The starting design was an 88-residue minibinder that laid a four-stranded sheet against endoribonuclease YbeY from Planctomycetota. The binding changes described here were computed by a model that assessed predicted interfaces, and neither they nor the structures were measured.

Target sequence: MAPVVDVRLDAPVKRLEAERAWVQEHLAACLVHVAGRVARVTVEIIDDHRMSALHERFSNVPGTTDVLTFPASGPGEPVEVDIAVCVDEAARQSRARAHELRHELLLYALHGVLHCTGFDDRTPDDHARMHAEEDRILQAIGLGAVYAREERS

Starting binder sequence: MSLEEFVDEVVEEAVRAVREALENGEDPDFLLFEGAEPRTFDDGKPVFDYFFLVRRDDDGTMRIHLRIRDEDGNTLDVARRRRVRRRR

Structure prediction before any mutation:
């Protein structure tokens, strides 16, 4: 059964409908390549202000970040997750990486899903495994690697 | 009270907040709420702060992501589901 993928826009960013639709389509394509069972992914695209509020409350870290995940399923169940991705952070990173805003937003959403499938990013080795899997999946859907490209700069 | 009973109470608070938002014509999706209620539970884990984030599915089912944090920084994260409909 195909997972439910729903990407939504917070009120301050409602003008980003093209990005919302693109990310929804491509996240669904990414999920074909994710190991494990995914039942539902709901993503909210938000700004720095809203992300800072969530980050401080749910992570005890002041300031913004790129992605936060809110798992809604238990161990061994098909993954259900709510994800928040920060468009302002994505804009800063897309400029630094010289790629499209929508590609960065997709990366953040995919990152959130992978956390729910057994990947972690707390150590350098965990980061490398996570980044390699993200690159593999993005290559599989025709978008090219992000992290392998950064190594050449 | 038990930790499960406290979780149930906070979830019902979230349900009430969603009902109030619906009555006010607001969109009760992606709502962030917070509270603070120092208590001692049967297992000895006091609650210092709690936060919840509300998400809704197309069918009206809401998901409540709750974080409880004690004064030492220990956290419990839980997710619960409820259905909240506007009164007729």
């Amino acid at each position: 059964m195909a997972p439910v993928v729903d990407v939504r826009l917070d009120a301050p960013v409602k003008r980003l409908e093209a990005e919302r639709a693109w990310v929804q389509e491509h996240l669904a394509a990414c999920l074909v390549h994710v190991a494990g069972r995914v039942a539902r992914v709901t993503v909210e695209i938000i700004d720095d202000h809203r992300m800072s509020a969530l980050h401080e409350r749910f992570s005890n870290v002041p300031g913004t970040t790129d992605v936060l995940t809110f798992p809604a399923s238990g161990p061994g169940e098909p993954v259900e997750v709510d994800i928040a991705v920060c468009v302002d952070e994505a804009a800063r990173q897309s400029r630094a990486r010289a790629h499209e805003l929508r590609h960065e937003l997709l990366l953040y959403a995919l990152h959130g899903v992978l956390h729910c499938t057994g990947f972690d990013d707390r150590t350098p080795d965990d980061h490398a495994r996570m980044h390699a899997e993200e690159d593999r999946i993005l290559q599989a859907i025709g978008l090219g690697a992000v992290y392998a490209r950064e190594e050449r700069s | 009270m038990s930790l499960e009973e406290f979780v149930d109470e906070v979830v019902e608070e979230a349900v009430r907040a969603v009902r109030e938002a619906l009555e006010n014509g607001e969109d009760p999706d992606f709502l962030l709420f917070e509270g603070a209620e120092p208590r001692t539970f049967d297992d000895g884990k006091p609650v210092f702060d709690y936060f919840f984030l509300v998400r809704r599915d197309d069918d009206g089912t809401m998901r409540i992501h709750l974080r409880i944090r004690d004064e030492d920084g220990n956290t419990l994260d839980v997710a619960r589901r409820r259905r909240v409909r506007r009164r007729r």

The binder's first two strands set Phe30, Leu32, Phe51 and Leu53 against a target helix bearing Leu54, Arg57 and Phe58. Alongside, the binder's Arg55, Arg63 and His65 reached the target's sheet around Glu44, Phe70 and Asp82. Each mutant carried one swap in the binder and was compared with the parent, the best design at that point.

The first mutant had glutamate in place of Leu32, a first-strand residue that rested against the target's Ala53, Leu54, Arg57 and Phe58. Set against the parent, its predicted binding was far inferior. Of those partners the glutamate kept only Leu54, and the binder's Asp29 lost its salt bridge to the target's Arg8. A carboxylate was probably a poor cover for this largely nonpolar stretch of helix.

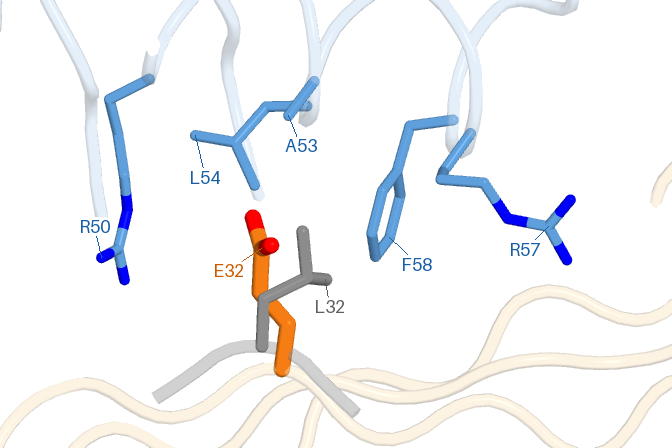
Glutamate in place of Leu32, with the old side chain gray, the new one orange, and the target's Arg50, Ala53, Leu54, Arg57 and Phe58 blue. The close-ups each come from a single predicted structure, whose polar contacts are dashed; only those that persist from model to model count as bonds in the text.

Next came histidine in place of Phe52, on the second strand, where the ring only grazed the target's Phe58. This mutant was predicted to be a much weaker binder than the parent. The model could not place it reliably on the target. So marginal a contact did not explain the loss, though the phenylalanine may have supported the binder's own fold.

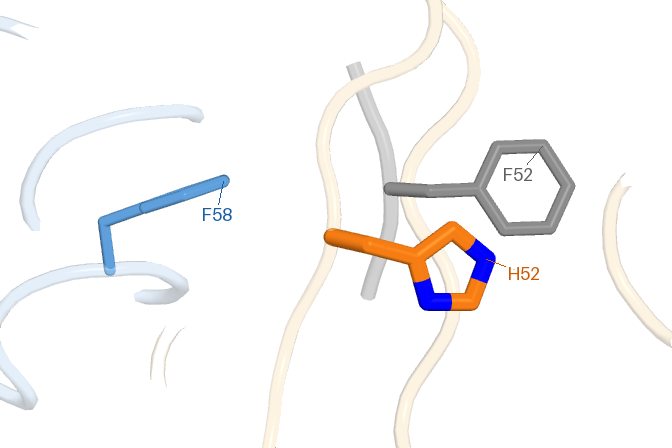
Histidine in place of Phe52, shown with the target's Phe58.

Asparagine was tried in place of Arg56, a second-strand residue whose backbone hydrogen-bonded to the target's Arg8. The swap loosened modelled binding. The backbone bond survived, while the binder's Arg69 traded its hydrogen bond to the target's Asn60 for one to the backbone of Arg57. These contacts gave no clear reason for the decline.

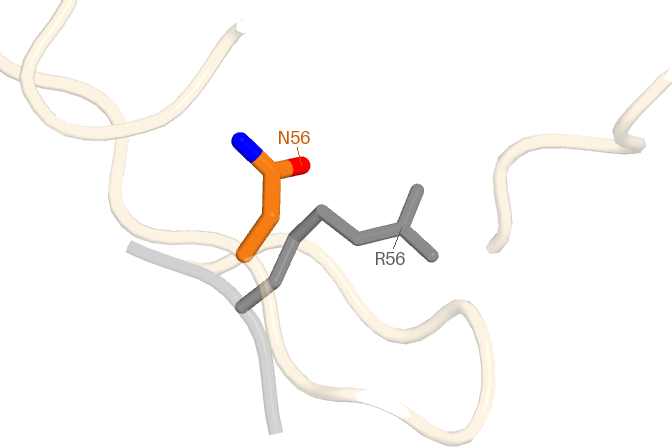
Asparagine in place of Arg56, with no target residue near enough to draw.

Lysine was put in place of Arg63, on the third strand. The arginine had formed a salt bridge with the target's Asp82 and lain against both it and Arg40, despite the like charges of Arg40 and Arg8 nearby. The mutant complex was predicted to bind less tightly than the parent. Lysine kept the salt bridge but not the close packing, which suggested that arginine's broad, flat guanidinium group supplied a fit as well as a charge.

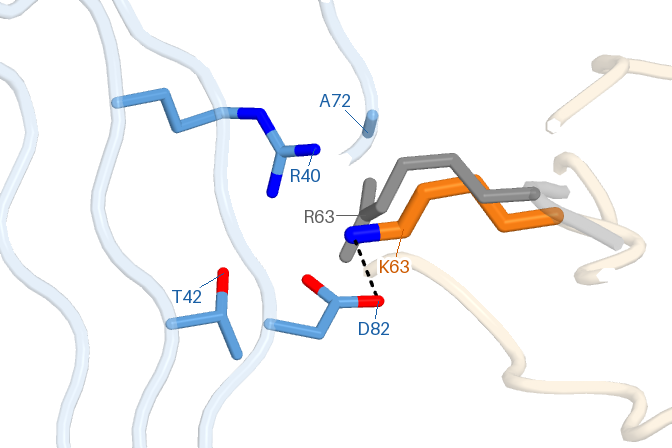
Lysine in place of Arg63, among the target's Arg40, Thr42, Ala72 and Asp82.

Farther along that strand, tyrosine went in place of Arg67, which had leaned on the target's Phe58 and hydrogen-bonded to its backbone. With this swap, binding was expected to weaken. The tyrosine reached instead to the target's Phe70 and the backbone of Pro71, and the binder shifted. Its Phe51 came away from the target's Arg57, and its Leu53 from Phe58. New polar contacts elsewhere apparently did not repay the looser fit along the helix.

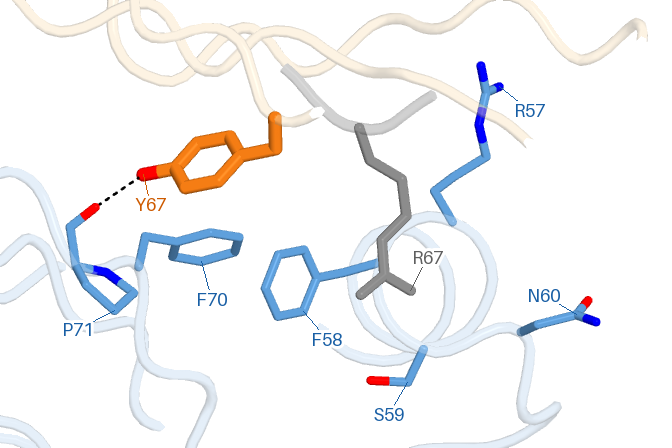
Tyrosine in place of Arg67, near the target's Phe58, Asn60, Phe70 and Pro71.

Another mutant carried methionine in place of Leu53, a second-strand residue nestled among the target's Leu54, Phe58 and Phe70. Its computed binding was judged worse than the parent's. Methionine still met both aromatic rings but no longer reached Leu54. Branched leucine probably filled this hydrophobic hollow better than a slimmer, more flexible chain.

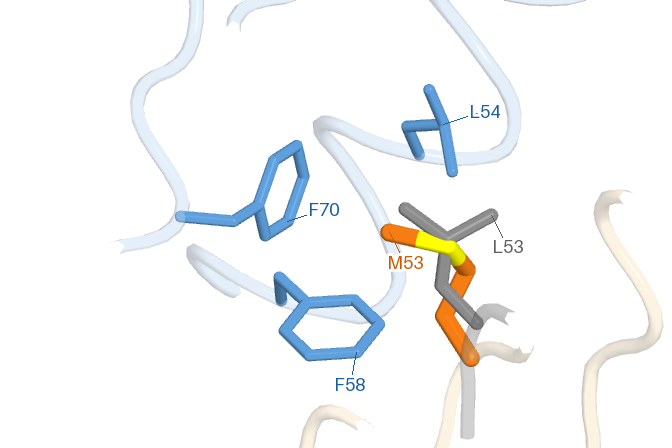
Methionine in place of Leu53, with the target's Leu54, Phe58 and Phe70.

Isoleucine was placed in the first strand in place of Phe30, whose ring spanned the target's Glu44, Ile46, Arg50 and Leu54. Predicted binding proved far inferior to that of the parent. Isoleucine touched only Glu44, and the neighboring binder residue Asp29 lost its salt bridge to the target's Arg8. Hydrophobicity alone seemed insufficient here, as the shorter side chain could not bridge the target's sheet and helix.

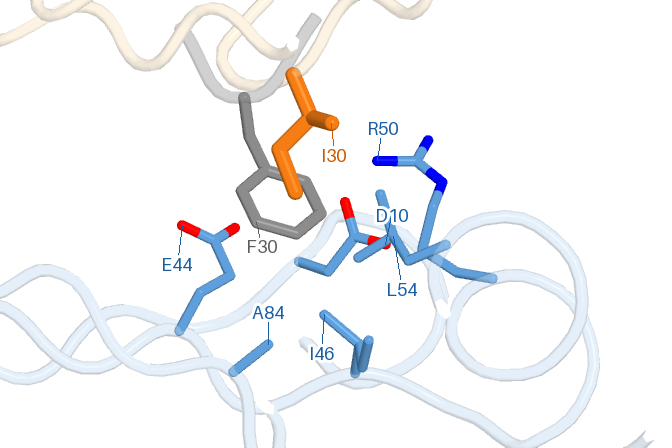
Isoleucine in place of Phe30, facing the target's Glu44, Ile46, Arg50 and Leu54.

Serine was then tried in place of Arg56, the residue linked through its backbone to the target's Arg8. The model made this mutant a much weaker binder than the parent. The backbone bond again held, but the binder sat differently, and its Arg69 lost the hydrogen bond to the target's Asn60. The arginine side chain may have steadied the binder's own strand, something the interface contacts could not show.

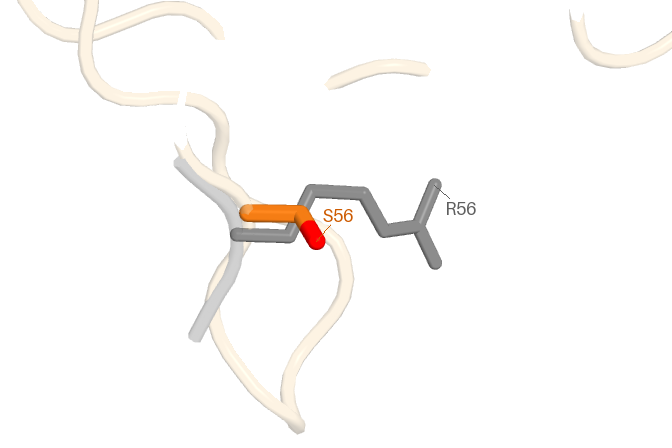
Serine in place of Arg56, with no target residue within drawing distance.

Aspartate went in place of Glu34, a first-strand residue salt-bridged to the target's Arg57. The swap tightened predicted binding, and this mutant became the parent. The salt bridge remained and no new contact appeared, so the contacts did not account for the gain. One possibility was that aspartate, shorter by a methylene, gave up less freedom of motion in forming the same pair.

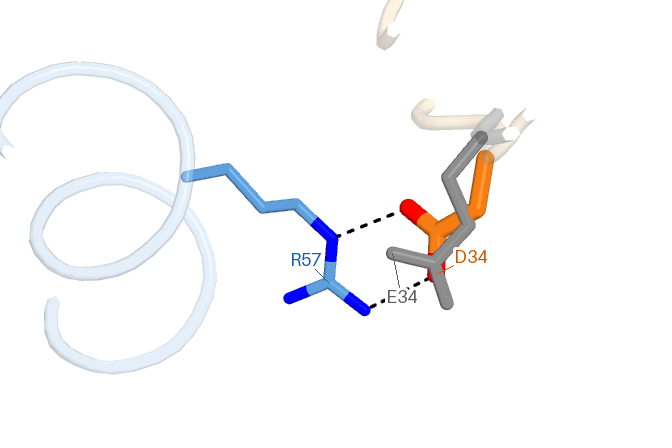
Aspartate in place of Glu34, beside the target's Arg57.

On the Asp34 parent, arginine was put in place of His65. This third-strand histidine had lain against the target's Phe70 and Ala72 and hydrogen-bonded to Asp82. The mutant complex was predicted to bind far less tightly, and the model settled on no dependable arrangement for it. Although Asp82 offered an opposite charge, a long cation next to the binder's own Arg63 may not have fitted where a compact ring had.

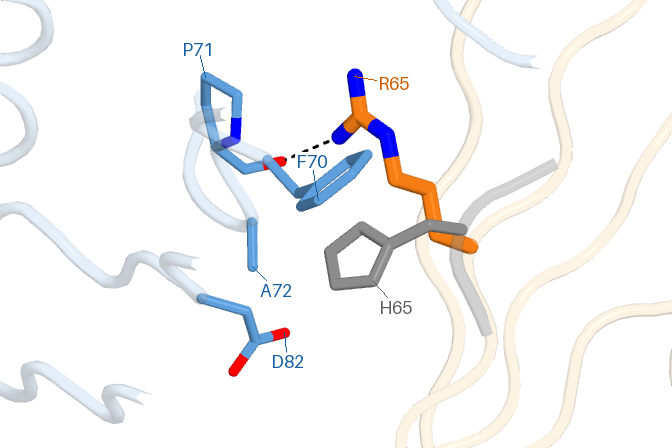
Arginine in place of His65, shown with the target's Phe70, Pro71, Ala72 and Asp82.

Glutamate in place of Leu32 was also tested on this parent, in which the leucine touched the target's Ala53, Leu54 and Arg57. Binding was expected to weaken sharply. This time the glutamate formed salt bridges with the target's Arg50 and Arg57 and stayed against Leu54. However, the binder's Phe30 left the target's Ile46, and its Leu53 left Leu54. The ion pairs appeared to be worth less than the nonpolar packing lost with them.

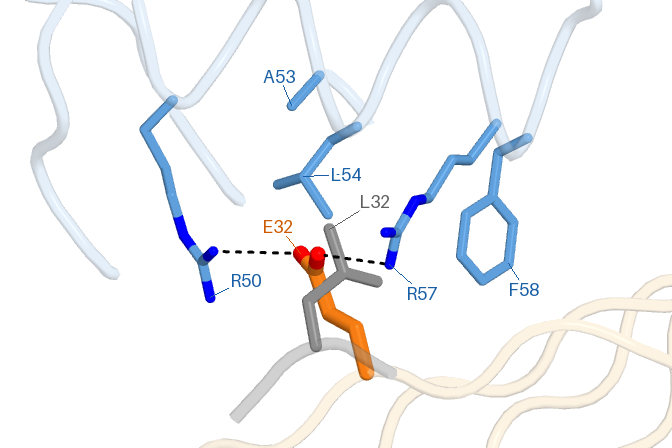
Glutamate in place of Leu32 on the Asp34 parent, with the target's Arg50, Ala53, Leu54 and Arg57.

Serine in place of Arg56 was likewise repeated, at a position still bonded by its backbone to the target's Arg8. Modelled binding was judged far worse than the parent's. That bond persisted, while the binder's Arg81 lost a hydrogen bond to the backbone of the target's Ala72 and its Ala79 moved against that residue. These distant changes explained little, leaving an indirect role for the arginine the likelier reading.

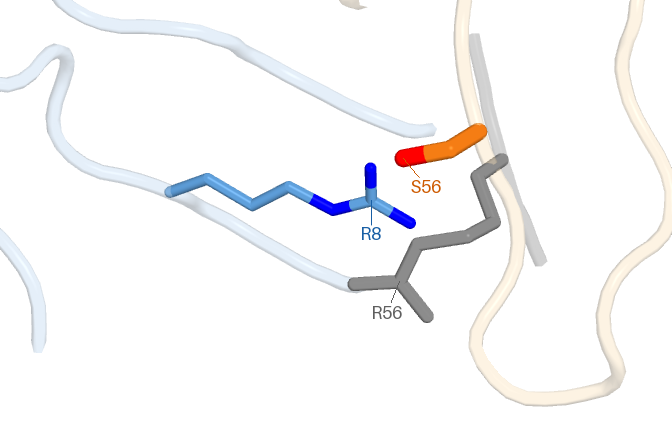
Serine in place of Arg56 on the Asp34 parent, near the target's Arg8.

Tyrosine was tried in place of Asp29, a loop residue that paired with the target's Arg8 while sitting near the like charge of Glu44. Against the parent, predicted binding was far inferior. No trustworthy placement of the binder emerged, so the new contacts could not be read. The ring removed a salt bridge and may also have been too bulky for this loop.

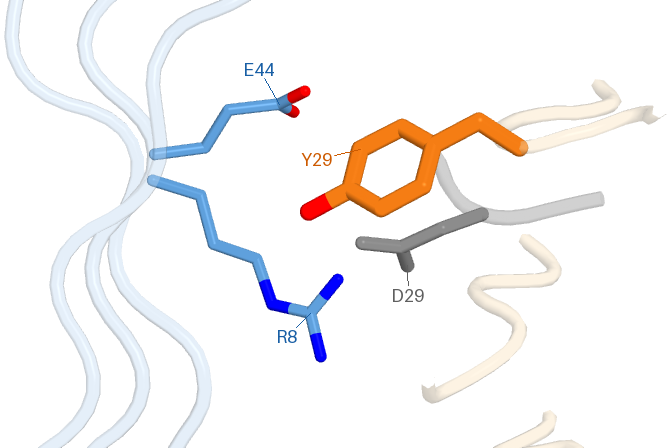
Tyrosine in place of Asp29, shown with the target's Arg8 and Glu44.

Histidine went in place of Phe30, the ring lying across the target's Glu44, Ile46, Arg50 and Leu54. This mutant was computed to be a much weaker binder. The histidine engaged only Arg50, touching it and forming a hydrogen bond, and the binder's Leu32 slipped off the target's Ala53 and Arg57. Taken with the isoleucine result, this suggested that the position needed a side chain both broad and nonpolar.

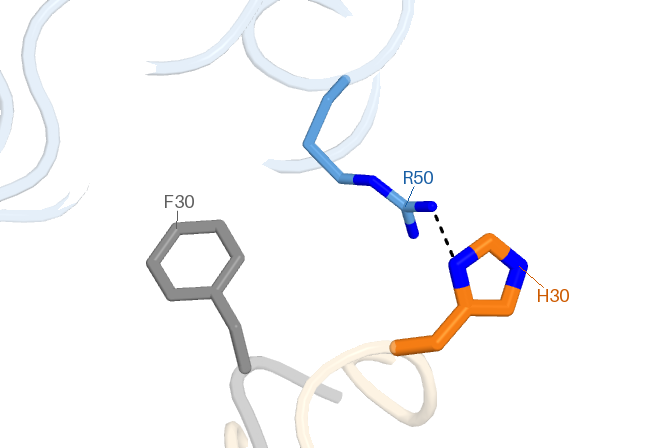
Histidine in place of Phe30, by the target's Arg50, with the old binder overlaid on the new pose.

Phenylalanine was put in place of Arg55, on the second strand. The arginine had lain against the target's Glu44 and Asp82, salt-bridged to Glu44 but close to the positive charge of Arg8. The swap tightened modelled binding, and the mutant became the parent. The ring covered the target's Thr42, Glu44 and Asp82. The binder's Asp29 exchanged its salt bridge with Arg8 for a backbone hydrogen bond, and its Phe30 reached the target's Asp10 while leaving Leu54. Covering the sheet and relieving the repulsion from Arg8 probably outweighed the lost ion pairs.

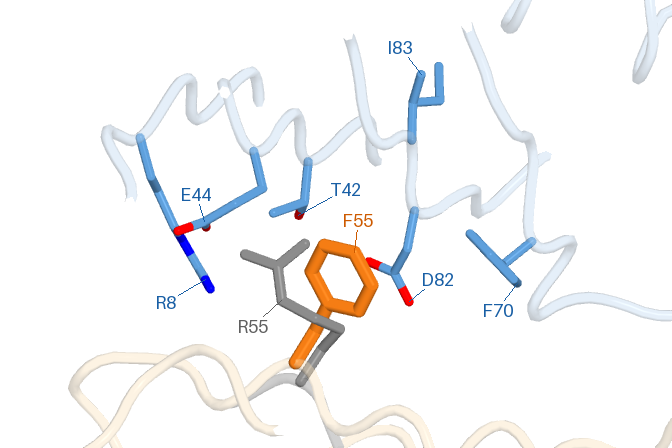
Phenylalanine in place of Arg55, with the target's Arg8, Thr42, Glu44 and Asp82.

On the parent carrying Asp34 and Phe55, glutamate was again tried in place of Leu32, which still touched the target's Ala53, Leu54 and Arg57. The complex was predicted to bind less tightly than the parent. Glutamate lay against Arg50 and Leu54 and formed a salt bridge with Arg50, but gave up Ala53 and Arg57. The binder's Phe55 also moved from the target's Thr42 to Phe70. On each parent tested, leucine seemed to suit this helix better than a charge did.

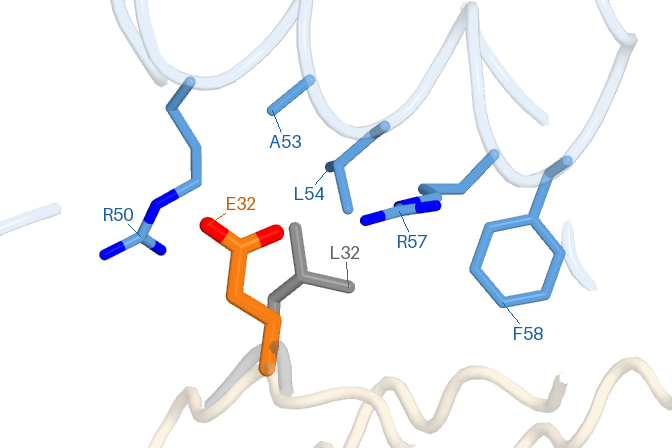
Glutamate in place of Leu32 on the Phe55 parent, with the target's Arg50, Ala53, Leu54 and Arg57.

Serine was put in place of Phe55, the ring covering the target's Thr42, Glu44 and Asp82. Binding was expected to weaken with this swap. Serine hydrogen-bonded to Asp82 but lost the ring's packing, and the binder's Phe30 moved off the target's Asp10 and Ile46 toward Phe70 and Ala84. Since serine also lacked arginine's charge, phenylalanine's advantage probably came at least partly from the surface it covered.

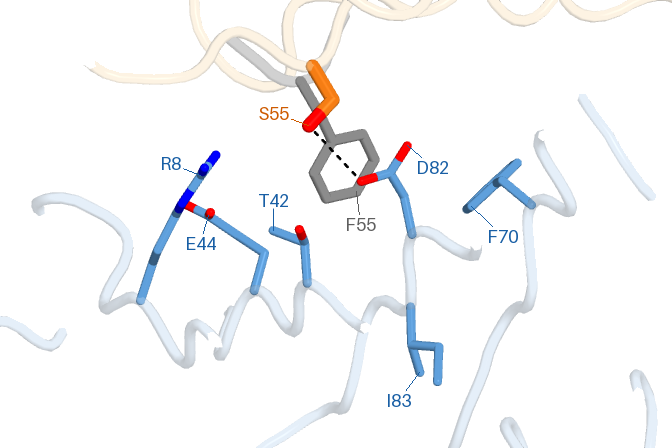
Serine in place of Phe55, with the target's Thr42, Glu44, Phe70 and Asp82.

The best design overall carried aspartate in place of Glu34 and phenylalanine in place of Arg55. Its predicted binding was far better than that of the starting design, and its interface was modelled with confidence.

Final binder sequence: MSLEEFVDEVVEEAVRAVREALENGEDPDFLLFDGAEPRTFDDGKPVFDYFFLVFRDDDGTMRIHLRIRDEDGNTLDVARRRRVRRRR

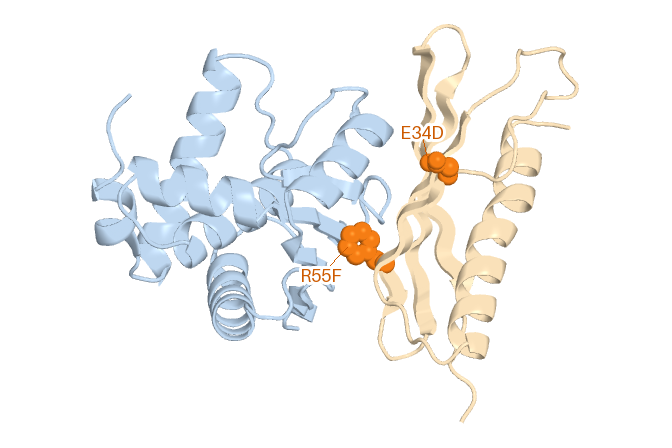
The whole final complex, with the target pale blue, the binder pale orange, and the side chains that differ from the start as orange spheres.

The predictions favored a binder with well-fitted nonpolar side chains across the target's helix and sheet. That meant phenylalanine at binder position 30 over Glu44, Ile46 and Arg50, leucine at 32 along Ala53, Leu54 and Arg57, and leucine at 53 among Leu54, Phe58 and Phe70. At 55 they favored phenylalanine over Thr42, Glu44 and Asp82, even though that surface was polar and acidic.

Around this packing, the predictions preferred aspartate at binder position 34 for the target's Arg57, aspartate at 29 near Arg8, arginine at 63 and histidine at 65 for Asp82, and arginine at 67 for Phe58. They also favored keeping the binder's Phe52 and Arg56, for reasons the contacts left unclear. The swaps to avoid were those that shrank the phenylalanines or made them polar, put glutamate at 32, or brought larger side chains to 29 or 65. A new salt bridge or hydrogen bond generally did not make up for lost packing in the modelled complexes.